User: How does this nanobody sit on its target, a bacterial thioredoxin family protein?

Target sequence: MPTPRIELLWWPGCPSHPRAKTMLAEALREHGLDPERIEARQVLTLEEARAEAFVGSPTIRISGVDIAPPDDPTPALTCRLYFDRDGRPGPLPDPRDLRDALDRAISTA

Starting nanobody: QLQLVESGGGLVQAGGSMRLSCAASRNIDGVMMGWHRQAPGKQRELVAKIFEDYAQYADSVKGRFTISRDNTKNTVYLQMNSLKVEDTAVYYCAALDHYEFEFYWGQGTQVTVSS

Predicted complex (target, then binder):
Amino acid sequence: MPTPRIELLWWPGCPSHPRAKTMLAEALREHGLDPERIEARQVLTLEEARAEAFVGSPTIRISGVDIAPPDDPTPALTCRLYFDRDGRPGPLPDPRDLRDALDRAISTA
Amino acid sequence: QLQLVESGGGLVQAGGSMRLSCAASRNIDGVMMGWHRQAPGKQRELVAKIFEDYAQYADSVKGRFTISRDNTKNTVYLQMNSLKVEDTAVYYCAALDHYEFEFYWGQGTQVTVSS
């Protein structure tokens, strides 16, 4: 059974990734997927950020696609600013965007 | 628990320059600071943000606006050059504390660019 690749990229200068991992794990459980499948990877240097196309922490990719594609793709060691569907800014993507990304990825299995 | 007070807005002719300041009520080290704006009839949009040394800008202002911060004064700045009529808006200072998951707005300062 093919399952989507689940990536969490993070930089330790931004403290948001534990809550991002919790949110991601909950969404995976709702979809019948094992949270142990989360591939968490630390990004420590600008060279690593360039290699990963990492634009800031946390970054969540489902099947290689950022669940909230950035407007500025410039690699950086920084925190991300996300906007929820109500337009409110925050440190994490909207859980609805995560669920939609998982729905799309699972529909091909 | 974090108050933000903007200053420096006003009327400026197109092509002119203006600097906005935002004073924070406490230490902003480790806090993402930003400027947003809301033009009449439009939704509030991000203009610029800065975390430590990394600044990012909306496409509409790249090359014209510069965000900077002075942590010793708990202040963030927006230098606006080559102003256009479409830059007319209320400009809001913003802060996101990633440790507390708290977001704060200032009261806003009006910038009006006349042709």
């Amino acid at each position: 059974m093919p399952t989507p690749r689940i990536e969490l990229l993070w930089w330790p200068g931004c403290p948001s990734h534990p809550r991002a991992k919790t949110m991601l794990a909950e969404a995976l459980r709702e979809h019948g997927l094992d949270p142990e499948r989360i591939e968490a990877r630390q990004v420590l240097t600008l060279e690593e950020a360039r290699a990963e196309a990492f634009v800031g922490s946390p970054t969540i990719r489902i099947s290689g696609v950022d669940i909230a594609p950035p407007d500025d793709p410039t690699p950086a060691l920084t925190c991300r600013l996300y906007f929820d569907r109500d337009g409110r800014p925050g440190p994490l993507p909207d859980p609805r965007d995560l669920r939609d990304a998982l729905d799309r990825a699972i529909s091909t299995a | 628990q974090l108050q933000l007070v903007e200053s420096g807005g006003g009327l400026v002719q197109a092509g002119g320059s203006m600097r906005l300041s935002c004073a924070a009520s406490r230490n902003i080290d480790g806090v993402m600071m930003g400027w947003h704006r809301q033009a009449p009839g439009k939704q509030r949009e991000l203009v610029a943000k800065i975390f430590e040394d990394y600044a990012q800008y909306a496409d509409s202002v790249k090359g014209r606006f510069t965000i900077s911060r002075d942590n010793t004064k708990n202040t963030v700045y927006l230098q606006m050059n080559s102003l256009k009529v479409e830059d007319t808006a209320v400009y809001y200072c913003a802060a996101l504390d990633h440790y507390e998951f708290e977001f704060y707005w200032g009261q806003g300062t009006q910038v009006t660019v006349s042709s």

Advisor: All structures and effects here come from computation, not experiment. Numbering runs sequentially along each chain, without an antibody scheme.

In the binder's CDR3 loop, His98 lies against target Cys14, Pro15, Cys79 and Pro91 and hydrogen-bonds to the backbone of Arg80. Binder Leu96, Tyr99, Phe101 and Phe103 cover the nearby proline-rich surface. From CDR1 and CDR2, Met32, Lys49, Phe51 and Tyr54 meet target Trp11 and the stretch from Ala76 to Leu81. The binder's framework contributes His36, Leu46 and Trp105.

Each step tests a swap on the template, meaning the best design so far.

User: Characterise the effect of Phe101Glu on binding.

Advisor: Unfavourable: predicted binding suffers. Binder Phe101 rests against target Ser16, Arg19, Pro91 and Leu92, while the glutamate variant cannot be placed reliably. Losing the ring's broad contact probably costs more than a negative charge near Arg19 could return.

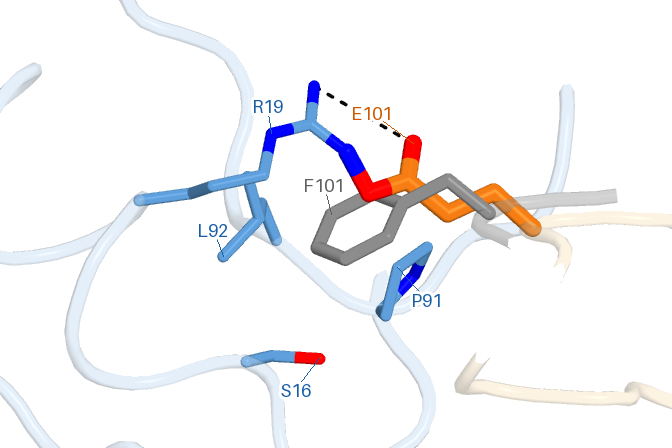
Phe101Glu, with the old side chain in gray, the new one in orange, and target Ser16, Arg19, Pro91 and Leu92 in blue. Throughout, dashed lines are the polar contacts of just the one model drawn; a bond that most other predictions lack is treated as absent in the text.

User: Is the Tyr99Arg variant a poorer binder than the template?

Advisor: Yes, it is predicted to be poorer. Both side chains touch target Pro15, so the partner is unchanged. Aromatic rings often stack well against proline, and flexible, charged arginine may make a looser substitute.

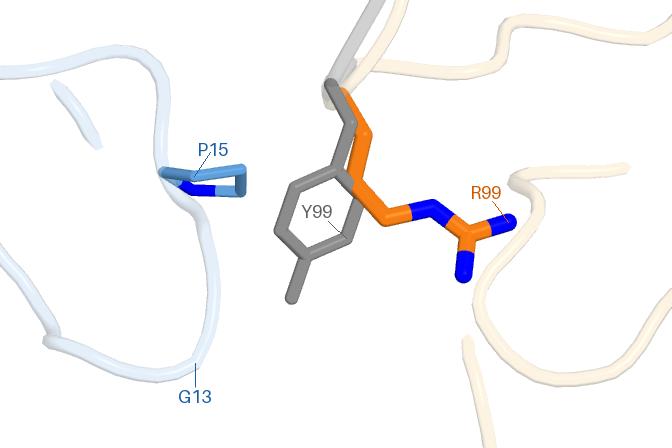
Tyr99Arg beside target Gly13 and Pro15.

User: Does Phe103Val improve binding?

Advisor: No, it makes predicted binding far worse. Binder Phe103 lies against target Pro89, and with valine the pose becomes uncertain. The short, branched side chain may be unable to reach the proline.

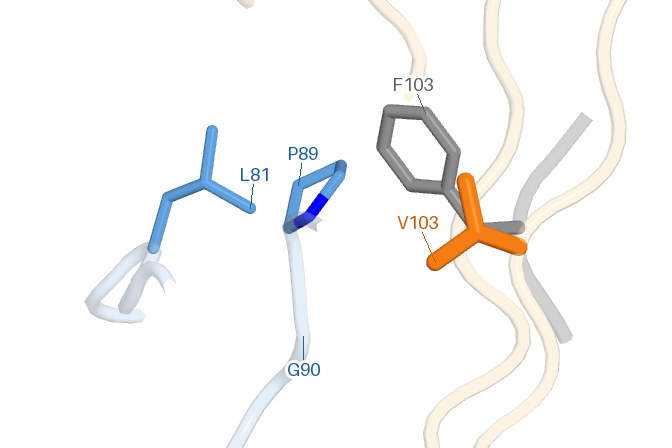
Phe103Val with target Leu81, Pro89 and Gly90.

User: Rate Phe101Leu: helps, hurts, or neutral?

Advisor: It hurts badly in the prediction. No dependable arrangement replaces the ring's contacts with target Ser16, Arg19, Pro91 and Leu92. Leucine is also hydrophobic, which suggests that a greasy side chain alone is not enough here.

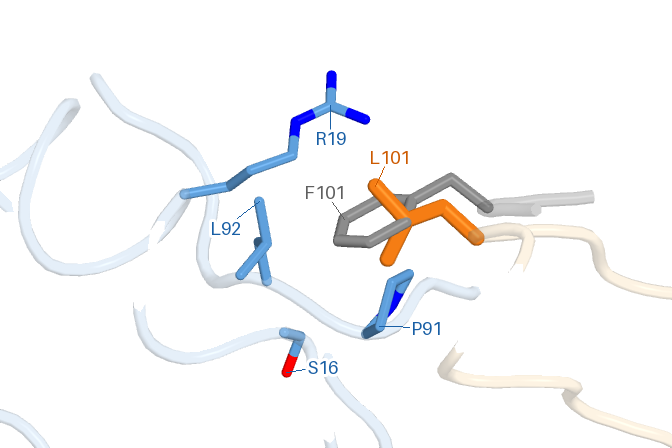
Phe101Leu among target Ser16, Arg19, Pro91 and Leu92.

User: True or false: Gln56Arg would cost the binder some of its binding.

Advisor: True, and the predicted loss is large. Gln56, in the binder's CDR2, only grazes target Asp72. Arginine could in principle pair with that acid, but the variant has no trustworthy pose, and the faint original contact does not explain the loss.

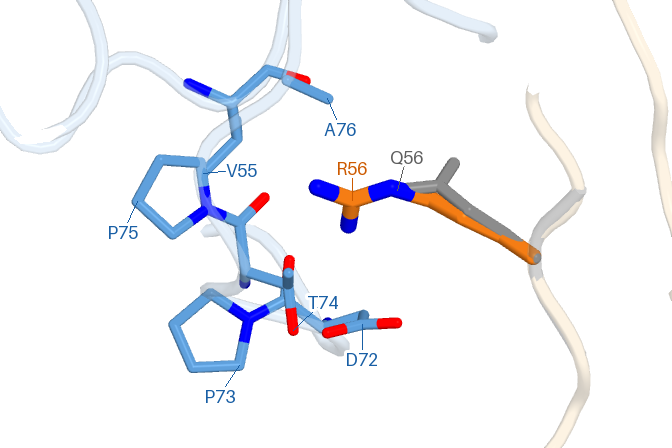
Gln56Arg laid onto the template's pose, near target Asp72, Pro73 and Thr74.

User: What is the effect of Lys49Gly?

Advisor: Very unfavourable: modelled binding suffers greatly. Binder Lys49 leans on target Leu81, and how the glycine variant sits is unclear. Lysine's long carbon chain can serve as a hydrophobic surface, so removing it may leave a gap, and glycine may also loosen CDR2.

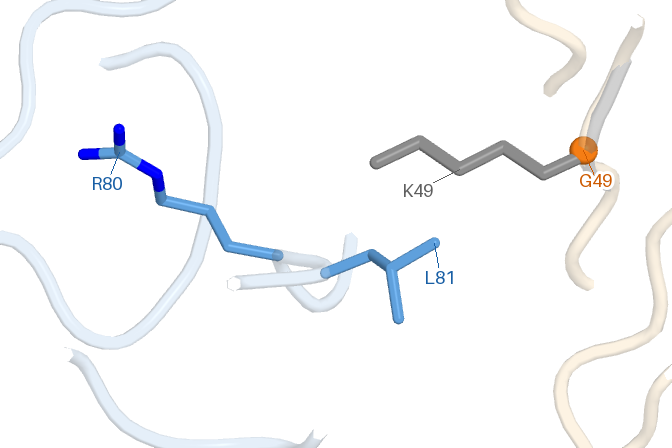
Lys49Gly laid onto the template's pose, beside target Arg80 and Leu81.

User: Does Tyr99Phe make a poorer binder than the template?

Advisor: Yes, a poorer one by prediction. The swap removes only a hydroxyl, and the ring still meets target Pro15. The contacts do not account for the drop, though it suggests that tyrosine offers something beyond its ring.

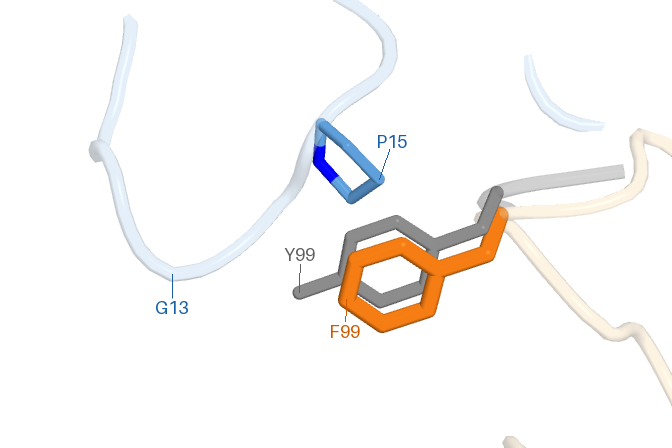
Tyr99Phe next to target Gly13 and Pro15.

User: Is binding improved by Phe101Tyr?

Advisor: No, it is expected to get worse. Tyrosine adds a hydroxyl to the ring that meets target Ser16, Arg19, Pro91 and Leu92, and the new contacts cannot be assigned with confidence. The site may have little room for the extra polar group.

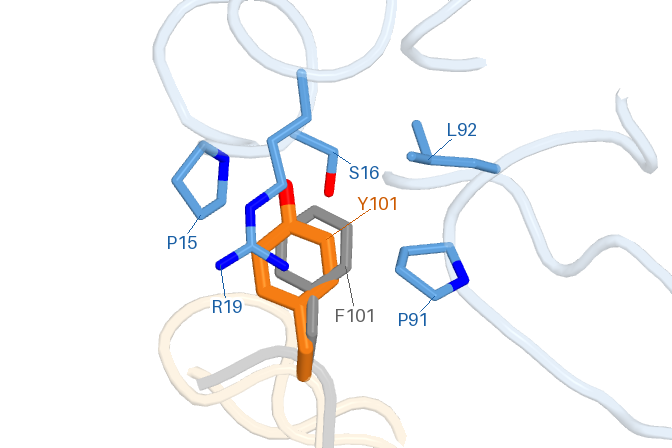
Phe101Tyr with target Pro15, Ser16, Arg19, Pro91 and Leu92.

User: Does Phe101Gln help, hurt, or make no difference?

Advisor: It hurts predicted binding severely. The ring's fit against target Ser16, Arg19, Pro91 and Leu92 gives way to an unresolved pose. Every replacement tried here loses ground, so phenylalanine's particular shape probably matters. The contacts do not explain why glutamine and leucine fare worse than glutamate.

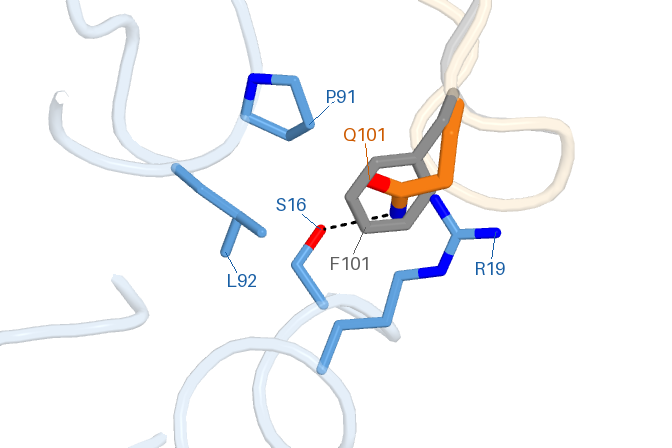
Phe101Gln amid target Ser16, Arg19, Pro91 and Leu92.

User: True or false: Gln56Tyr would give up some binding.

Advisor: True, a great deal of predicted binding is lost. Glutamine just brushes target Asp72, and the tyrosine variant has no reliable placement. Arginine and tyrosine are both bulkier than glutamine, so crowding is a possible cause, though the contacts do not establish it.

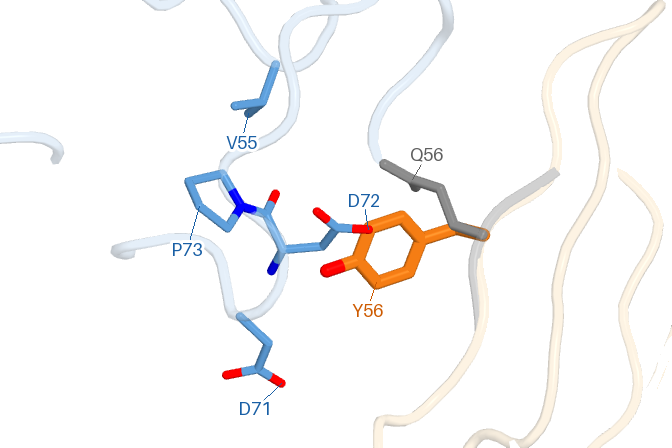
Gln56Tyr laid onto the template's pose, near target Val55, Asp71, Asp72 and Pro73.

User: Characterise what Phe51Lys does to binding.

Advisor: Strongly unfavourable: computed binding falls sharply. Binder Phe51 sits against target Trp11 and Cys79, whereas lysine leaves the pose in doubt. This largely nonpolar patch probably suits a ring better than a charge that needs water or an acidic partner.

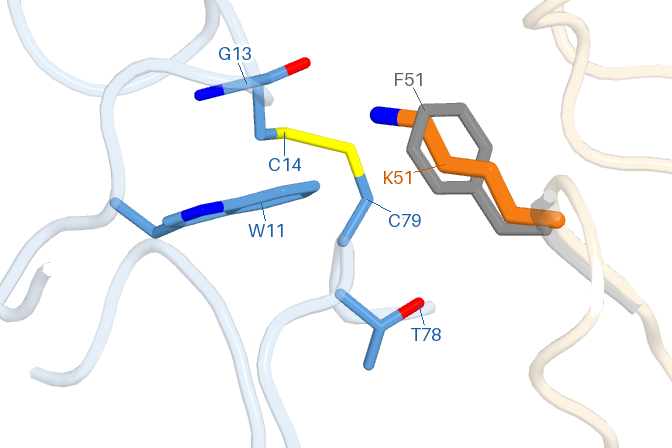
Phe51Lys laid onto the template's pose, with target Trp11, Cys14, Thr78 and Cys79.

User: Is the Tyr54Val variant a poorer binder than the template?

Advisor: No, it is predicted to be a far better binder, and it becomes the template. In CDR2, Tyr54 touches target Ala76 and Thr78, while valine keeps only Thr78. Elsewhere, binder Lys49 gains a hydrogen bond to the backbone of target Cys79. The smaller side chain may let CDR2 settle more comfortably against this target loop.

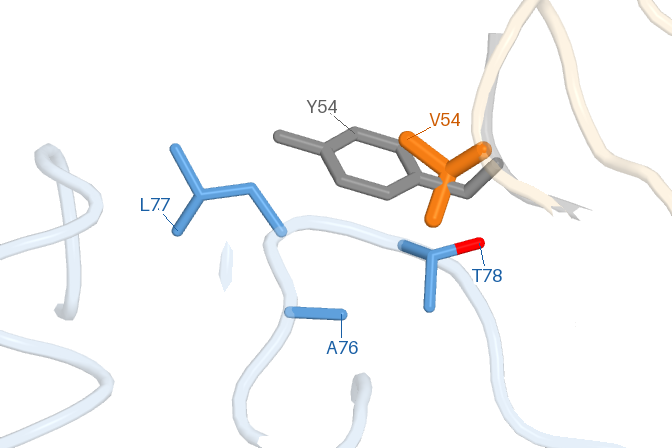
Tyr54Val alongside target Ala76, Leu77 and Thr78.

User: Does Met32Ile improve binding?

Advisor: No, predicted binding is much worse than for the Val54 template. There, Met32 of CDR1 reaches target Cys79 and Leu81, but isoleucine meets only Cys79. Both are hydrophobic, so methionine's longer, unbranched chain is probably what lets it span the site.

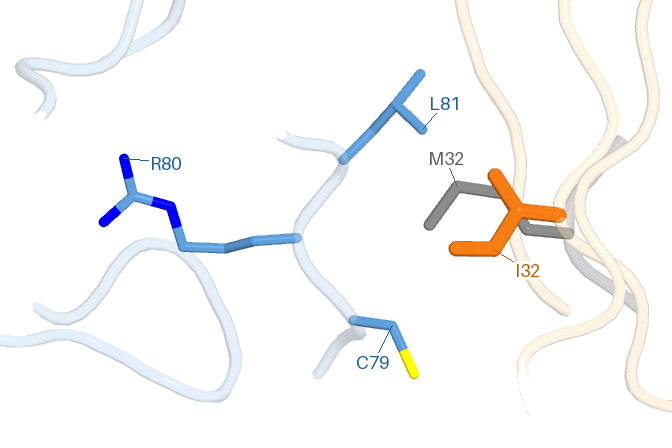
Met32Ile beside target Cys79, Arg80 and Leu81.

User: Rate Lys49Asp: helps, hurts, or neutral?

Advisor: It hurts, by a wide predicted margin. The template's Lys49 touches target Leu81 and hydrogen-bonds to the Cys79 backbone, while the aspartate variant's placement is uncertain. Like glycine, aspartate lacks lysine's reach and its hydrogen-bond-donating tip, which may explain both losses.

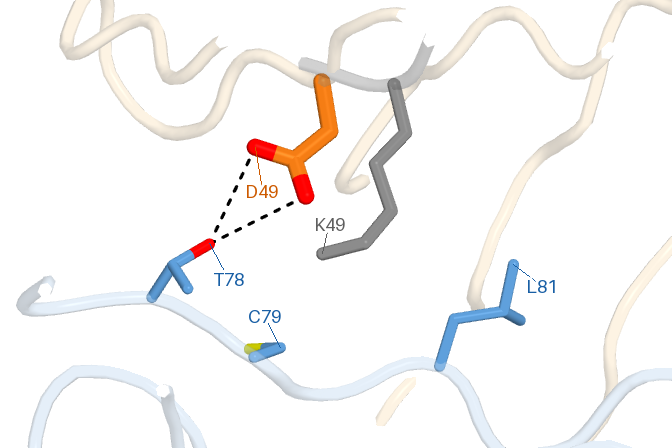
Lys49Asp with target Thr78, Cys79 and Leu81.

User: True or false: His98Tyr would cost the binder some of its binding.

Advisor: False; it gains predicted binding, and Tyr98 joins Val54 in the template. Tyrosine keeps histidine's contacts with target Cys14, Pro15, Cys79 and Pro91, along with a hydrogen bond to the Arg80 backbone. Its larger ring may fill the site more fully. Binder Lys49 loses its hydrogen bond to target Cys79, so that bond appears dispensable.

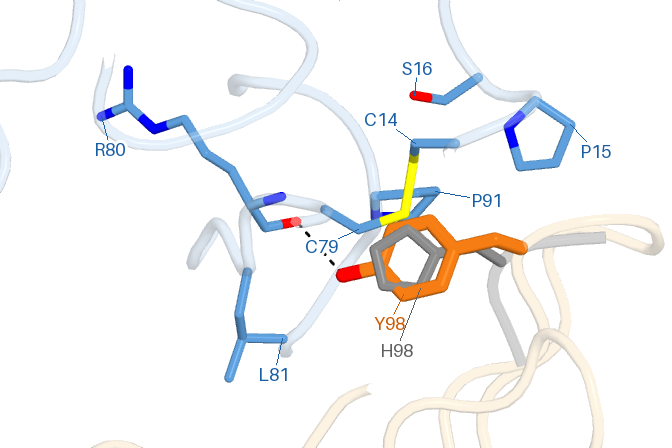
His98Tyr among target Cys14, Pro15, Cys79, Arg80 and Pro91.

User: How would you characterise Tyr99Pro?

Advisor: Highly unfavourable: predicted binding drops steeply. Binder Tyr99 rests on target Pro15, and the proline variant yields no convincing arrangement. Proline removes the aromatic ring and restricts the backbone, which could distort CDR3 right beside Tyr98.

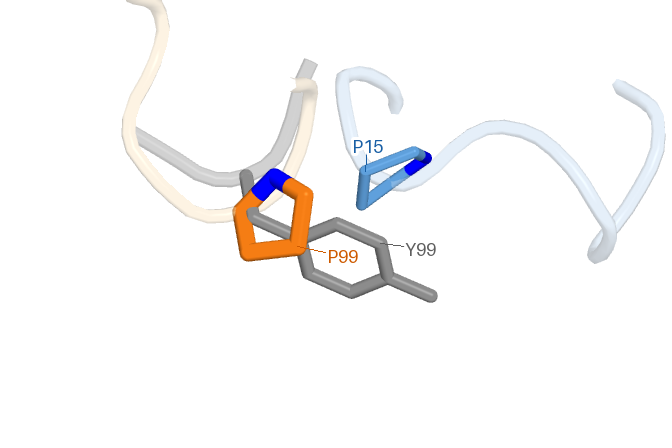
Tyr99Pro next to target Pro15.

User: Which design is best overall?

Advisor: The one carrying Tyr54Val and His98Tyr. It is predicted to bind far better than the starting nanobody, and its interface is modelled with confidence.

Final sequence: QLQLVESGGGLVQAGGSMRLSCAASRNIDGVMMGWHRQAPGKQRELVAKIFEDVAQYADSVKGRFTISRDNTKNTVYLQMNSLKVEDTAVYYCAALDYYEFEFYWGQGTQVTVSS

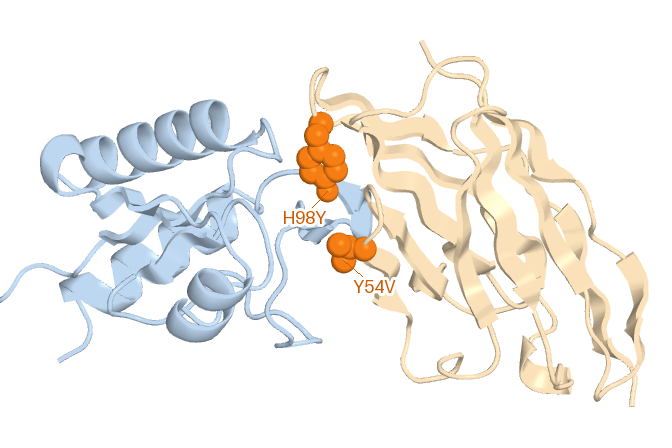
The whole final complex, with the target in pale blue, the binder in pale orange, and the side chains from Tyr54Val and His98Tyr as orange spheres.

User: What does this target want from a binder?

Advisor: The predictions favour an aromatic CDR3 over the target's prolines. At binder position 98, tyrosine is preferred to histidine for meeting target Cys14, Pro15, Cys79 and Pro91 while bonding to the Arg80 backbone. Binder Tyr99 suits target Pro15, Phe101 suits the patch around Arg19 and Leu92, and Phe103 suits Pro89.

In the binder's other loops, they favour compact valine at 54 beside target Thr78, phenylalanine at 51 against Trp11 and Cys79, and the long chains of Met32 and Lys49 reaching Leu81. Binder His36, Leu46, Leu96 and Trp105 complete the interface, but no step tests them.

They argue against putting a charge in place of the binder's rings at 51, 99 or 101, shortening 32, 49 or 103, enlarging Gln56, or placing proline at 99. Even exchanging phenylalanine and tyrosine at 99 or 101 lowers predicted binding, so each ring seems to need matching to its own site.